A binder to this site had to reconcile two kinds of chemistry. The target, a YCII-related domain-containing protein from Actinomycetes, presented greasy helical side chains and charged groups beside a strand whose backbone offered hydrogen bonds. The binder, a nanobody, had to cover the nonpolar surface while finding partners for the polar groups it displaced from water. All structures and binding effects here were computational predictions, and none was measured.

Target sequence: MTAPSLPHNDTVFVLTVTYNAPLKRVDELLQAHRDWLDSHFSSGLFLASGPRVPRTGGVILARAADRADVEALILTDPFVLGGVAYYDIVQFHPTRGPFAEPLVTGATVEQA

Starting nanobody: QVQLVESGGGLVQAGGSLRLSCAASGRGVTILMIGWFRQAPGKERDIVAAIITRDGSTYYADSVKGRFTISRDNAKNTVYLQMNSLKPEDTAVYYCNAYYVGEDRTLIRNSWGQGTQVTVSS

Numbering ran sequentially along each chain, without an antibody scheme. In the starting model, the binder's CDR3 loop paired with the target strand at Y87 and I89, while its CDR1 and CDR2 loops met the helical residue L75. Each variant was made from the best design so far and compared with it.

## Variant 1: positions 107 and 108

With L to I at position 107 and I to V at position 108, both in CDR3, predicted recognition of the target was intact. I107 still met target Y86 but no longer D88. The shorter V108 lost target E71 and I74, yet kept I89 and its backbone hydrogen bond to Y87. Some trimming of nonpolar contact therefore seemed tolerable with the strand pairing preserved. The starting design was retained.

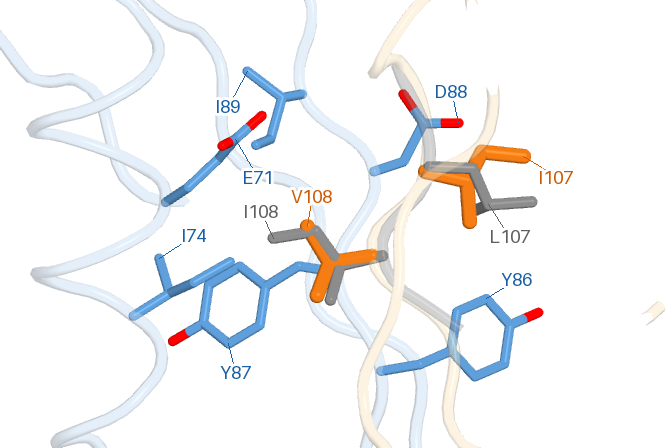
L to I at 107 and I to V at 108 near target Y86, D88 and I89, with old side chains gray, new ones orange and target residues blue. These views use one predicted model apiece and draw its polar contacts as dashes; some don't hold up in repeat predictions, and the text doesn't count them.

## Variant 2: position 105

With R to Y at position 105 in CDR3, the modelled interaction suffered greatly. R105 had lain against target R67, hydrogen-bonded to it through the backbone and formed a salt bridge with E71. The variant could not be placed reliably and was dropped, perhaps because a neutral ring could not replace that charge pairing.

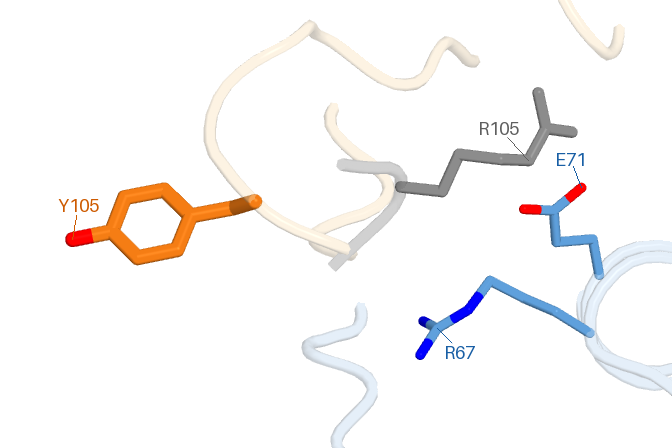
R to Y at 105, overlaid on the earlier pose, beside target R67 and E71.

## Variant 3: position 99

Y to F at position 99 in CDR3 left the nanobody a much weaker predicted binder. Y99 had rested on target V80 and hydrogen-bonded to the backbone of V80 and A85. Phenylalanine lacked only the hydroxyl, yet no dependable binding arrangement emerged, suggesting that this group anchored the ring. Tyrosine stayed.

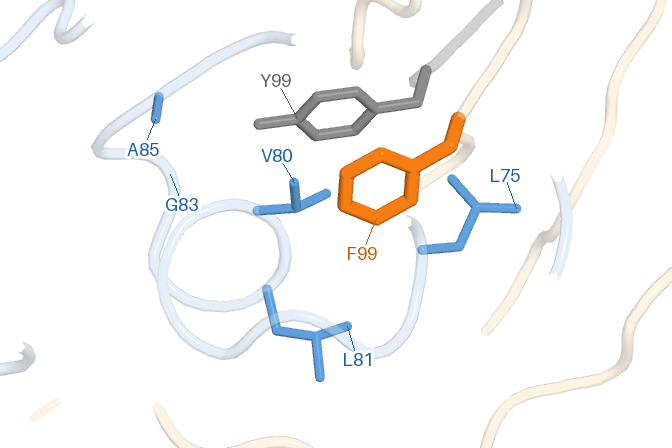
Y to F at 99, with target V80 and A85.

## Variant 4: position 107

L to N at position 107 was a large computed improvement on the best design so far. Leucine had lain against target Y86 and D88, whereas asparagine hydrogen-bonded to D88. Binder R109 also gained a salt bridge with D88 and a hydrogen bond to the Y87 backbone. A small amide probably suited the carboxylate better than a hydrocarbon did, while leaving room for the arginine. N107 was carried forward.

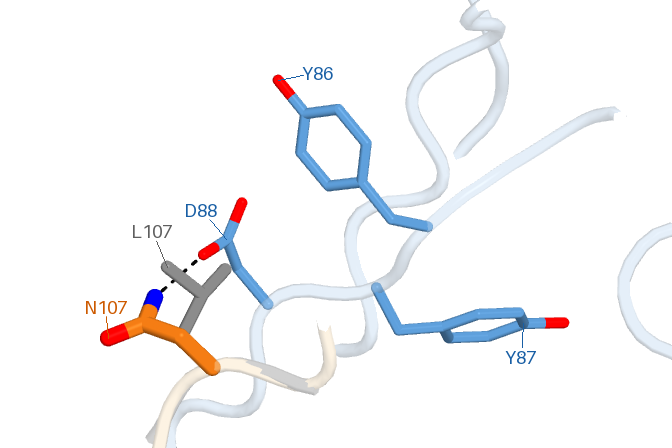
L to N at 107, with target Y86, Y87 and D88.

## Variant 5: positions 32 and 52

When the binder carried L to W at position 32 in CDR1 and I to T at position 52 in CDR2, its predicted affinity rose. W32 reached target E71 as well as L75, while T52 only grazed L75, where isoleucine had sat firmly. Binder Y59 gained target L81, and binder I108 exchanged I74 for Y87. The credit could not be divided between the substitutions, and both were kept.

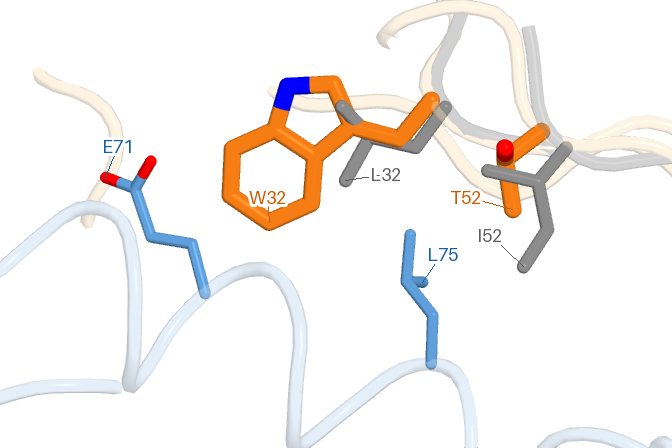
L to W at 32 and I to T at 52, with target E71 and L75.

## Variant 6: position 107

In terms of binding, N to T at position 107 was predicted to make the nanobody inferior. Threonine still hydrogen-bonded to target D88 and also lay against it and Y86, but binder R109 lost its links to D88 and the Y87 backbone. A hydrogen bond alone was apparently insufficient, and the branched side chain may have crowded the arginine. Asparagine remained.

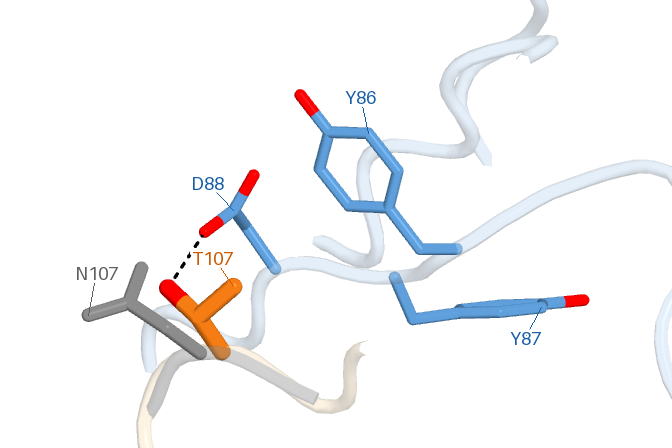
N to T at 107, with target Y86, Y87 and D88.

## Variant 7: position 32

In the variant with W to F at position 32, predicted recognition was far poorer. Tryptophan had spanned target E71 and L75, but with phenylalanine the complex had no trustworthy geometry. The earlier contacts did not explain so large a loss, and the substitution was discarded.

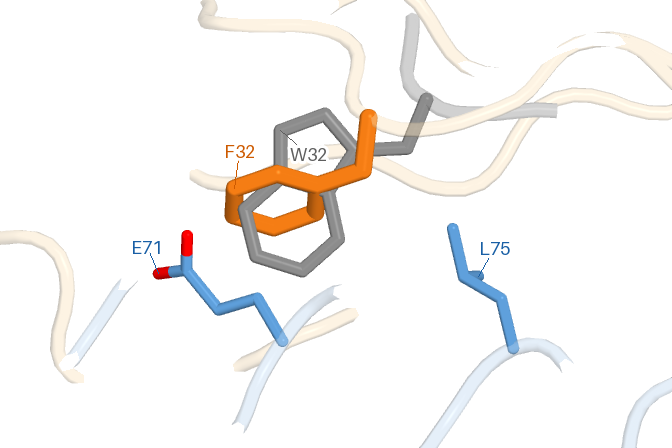
W to F at 32, with target E71 and L75.

## Variant 8: positions 104 and 107

With D to S at position 104 and N to P at position 107, both in CDR3, the computed interaction suffered badly. D104 had only brushed target R67, and serine found no lasting partner. P107 touched D88 without hydrogen-bonding to it. Binder T106 lost its backbone pairing with target I89, and R109 its bond to Y87. Proline, with its constrained backbone, plausibly distorted the pairing, although its effect was not isolated. Neither substitution was kept.

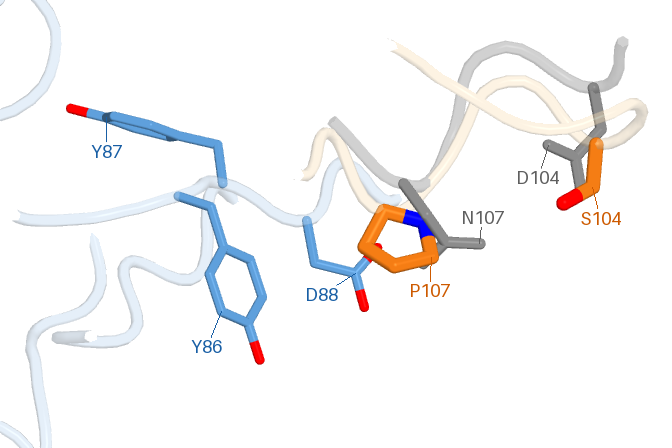
D to S at 104 and N to P at 107, with target Y86, Y87 and D88.

## Variant 9: positions 33 and 99

M to H at position 33 in CDR1, together with Y to F at position 99, left a far weaker binder in the prediction. M33 had covered target L75 and L81, and Y99 had bonded to the V80 and A85 backbone. The variant's position was uncertain, and it was set aside. Since F99 alone had been very damaging, little could be concluded about histidine.

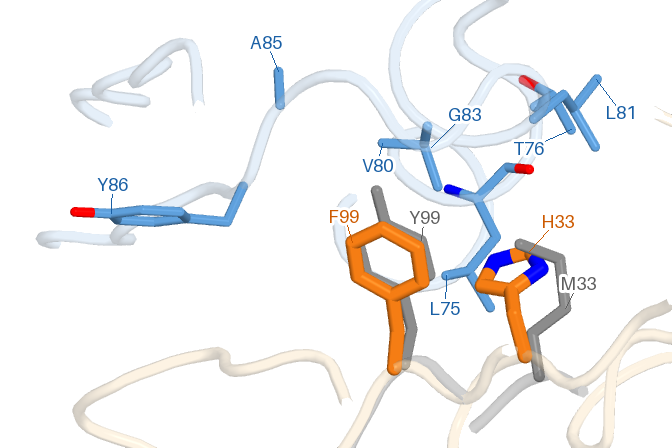
M to H at 33 and Y to F at 99, overlaid on the earlier pose, with target L75, V80, L81 and A85.

## Variant 10: position 109

R to F at position 109 in CDR3 marked a steep predicted regression. Arginine had combined contact with target Y86, a hydrogen bond to the Y87 backbone and a salt bridge with D88. No convincing complex was found with phenylalanine, which might have met Y86 but had neither charge nor side-chain donors. R109 stayed.

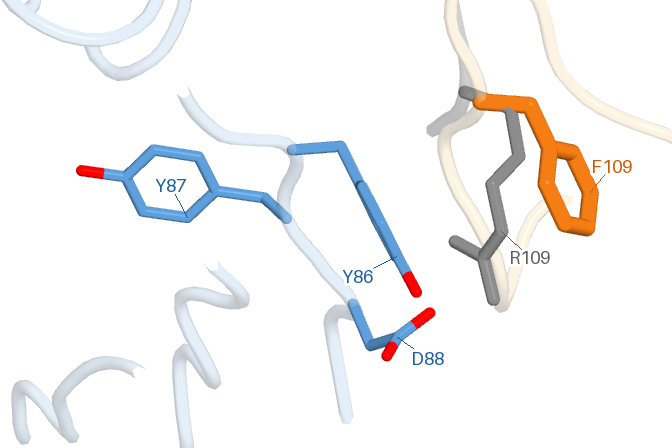
R to F at 109, with target Y86, Y87 and D88.

## Variant 11: positions 33 and 105

When the binder carried M to L at position 33 and R to G at position 105, its expected affinity fell sharply. Methionine had touched target L75 and L81, and arginine had engaged R67 and E71. The variant could not be docked with any assurance and was dropped. Loss of the E71 salt bridge was a plausible cause, as with tyrosine at 105, but L33 may have contributed.

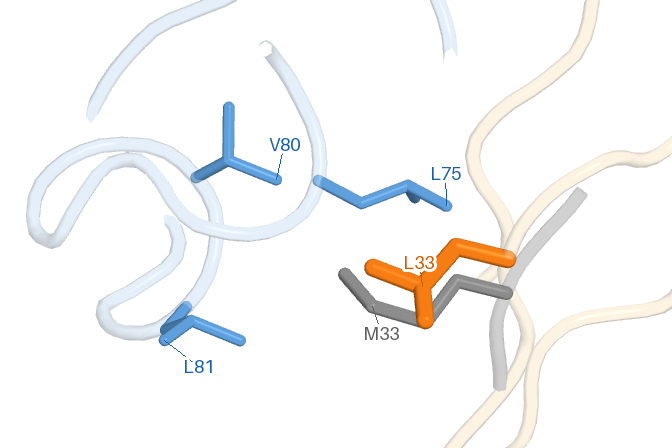
M to L at 33, with target L75, V80 and L81.

## Variant 12: positions 32 and 107

W to L at position 32 and N to L at position 107 presumably made the binder far inferior in the model. L32 kept target L75 but lost E71. L107 returned to Y86 and D88 without a hydrogen bond, and binder R109 lost its polar links to Y87 and D88, mirroring variant 4. A new salt bridge from binder R54 to target D69 evidently did not compensate. Both reversions were rejected.

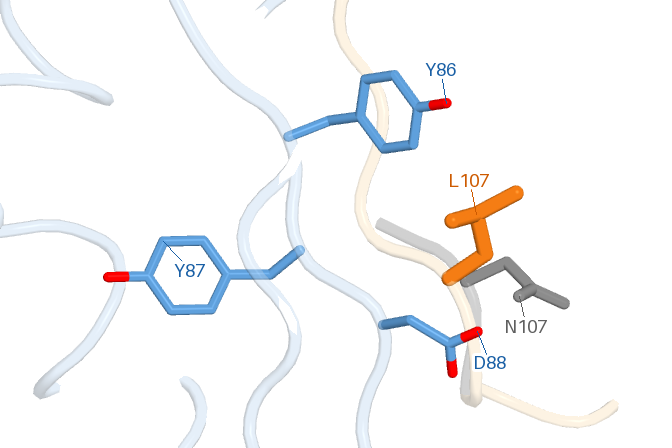
N to L at 107, with target Y86, Y87 and D88.

## Variant 13: positions 108 and 110

With I to Y at position 108 and N to Q at position 110, both in CDR3, modelled recognition was poorer. Y108 preserved the pairing with target Y87, reached I74 and hydrogen-bonded to E71. Q110 left target N20 for the V80 backbone, while binder Y99 lost its hydrogen bonds to V80 and A85. The larger residues may have displaced that anchor, outweighing their new contacts. Neither was retained.

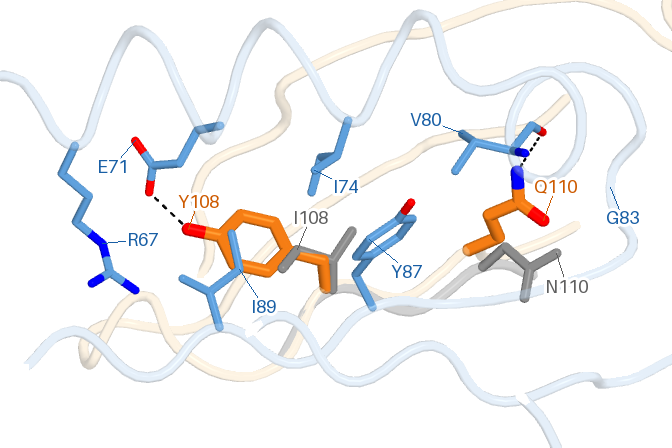
I to Y at 108 and N to Q at 110, with target E71, I74, V80, Y87 and I89.

## Variant 14: positions 59 and 99

With Y to Q at position 59 in CDR2 and Y to A at position 99, the predicted interaction suffered severely. Y59 had lain on target L81, and alanine removed both the ring and the hydroxyl that had engaged V80 and A85. No credible placement resulted, and both tyrosines stayed. This fitted the earlier sensitivity of position 99 but left the role of 59 unresolved.

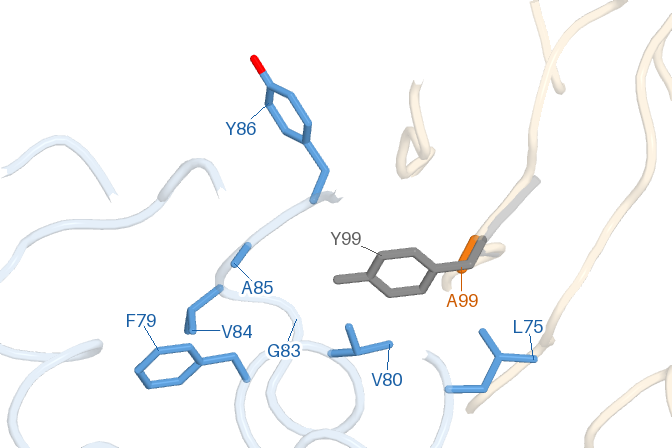
Y to A at 99, overlaid on the earlier pose, with target V80, G83 and A85.

## Variant 15: positions 32 and 53

W to A at position 32 and T to L at position 53 in CDR2 left the nanobody a stronger predicted binder. A32 kept target L75 but gave up E71, which binder V101 now touched. Neither residue at 53 held a persistent target contact. Binder M33 moved from L75 and L81 to V80, and target G83 passed from binder F37 to Y99. The interface seemed to have resettled, though either substitution could have been responsible. Both were carried forward.

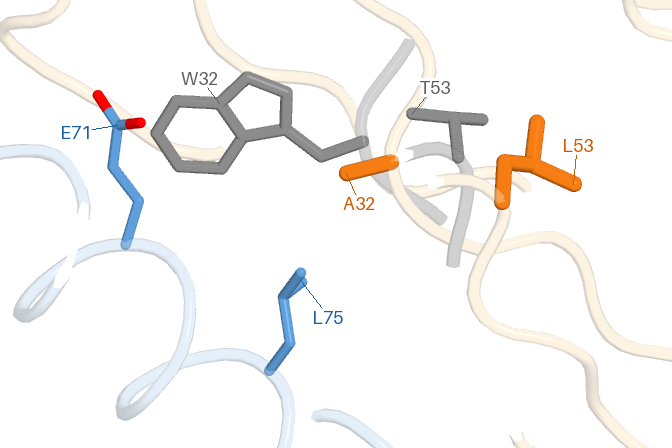
W to A at 32 and T to L at 53, with target E71 and L75.

## Variant 16: position 107

N to M at position 107 was a computed step back from the best design so far. In that design, asparagine lay against target D88, though no longer hydrogen-bonded to it. Methionine only skimmed Y87 and D88, suggesting that a long nonpolar chain fitted this spot less closely than the compact amide. N107 was kept.

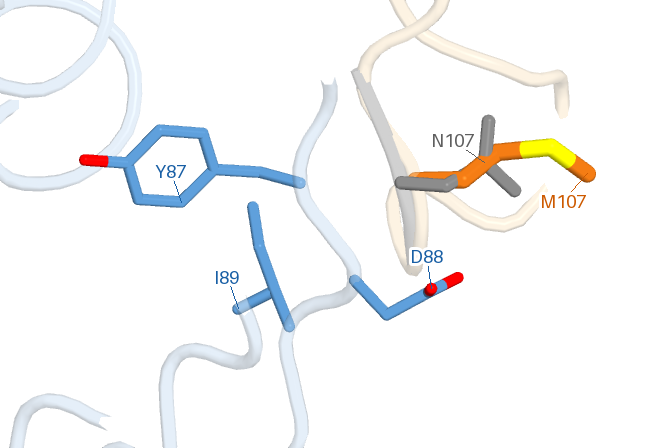
N to M at 107, with target Y87, D88 and I89.

## Variant 17: positions 97 and 101

When the binder carried N to D at position 97 and V to P at position 101, both in CDR3, its predicted affinity fell steeply. N97 had lightly touched target G83, and V101 had rested on E71. The variant's binding mode was unresolved, and it was discarded. An unpartnered charge or a constrained loop could each have been at fault.

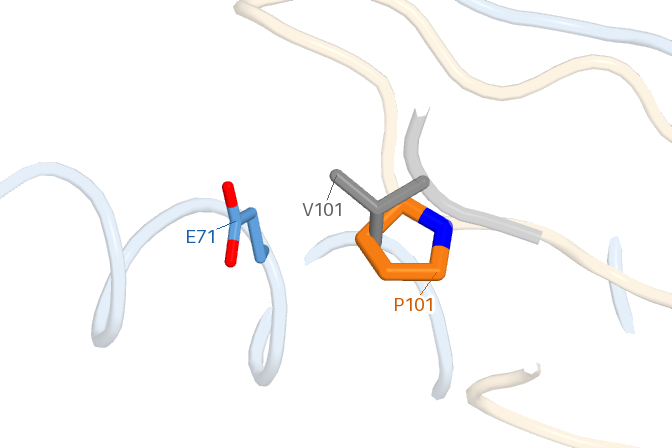
V to P at 101, overlaid on the earlier pose, with target E71.

## What the target favored

The best design overall was variant 15, which differed from the start by L to A at 32, I to T at 52, T to L at 53 and L to N at 107. Its predicted binding was far better than the start's, and its interface was modelled with confidence.

Final nanobody: QVQLVESGGGLVQAGGSLRLSCAASGRGVTIAMIGWFRQAPGKERDIVAAITLRDGSTYYADSVKGRFTISRDNAKNTVYLQMNSLKPEDTAVYYCNAYYVGEDRTNIRNSWGQGTQVTVSS

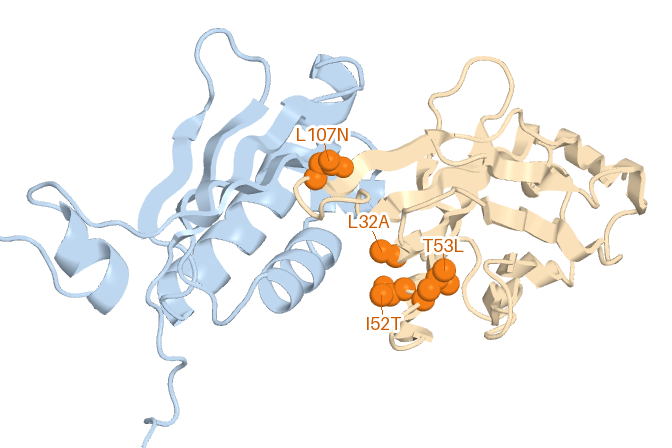
The final complex, with the target pale blue, the binder pale orange and side chains differing from the start as orange spheres.

The predictions favored a CDR3 that paired through the backbone of binder positions 106 and 108 with target I89 and Y87, with an aliphatic side chain at 108. Around it, they favored tyrosine at 99 for the V80 and A85 backbone, arginine at 105 for E71, and asparagine at 107 with arginine at 109 for D88. Binder A32, M33 and Y59 covered the nonpolar L75, V80 and L81, although position 32 followed no simple rule of size. The framework salt bridge from binder D46 to target R25 persisted but was never tested.

The predictions argued against removing the hydroxyl at 99, replacing either arginine with an uncharged residue, or putting a branched or long nonpolar side chain at 107. Proline in CDR3 also fared badly, though it was only tried alongside other substitutions. Added contact was not favored when it came at the expense of the polar anchors.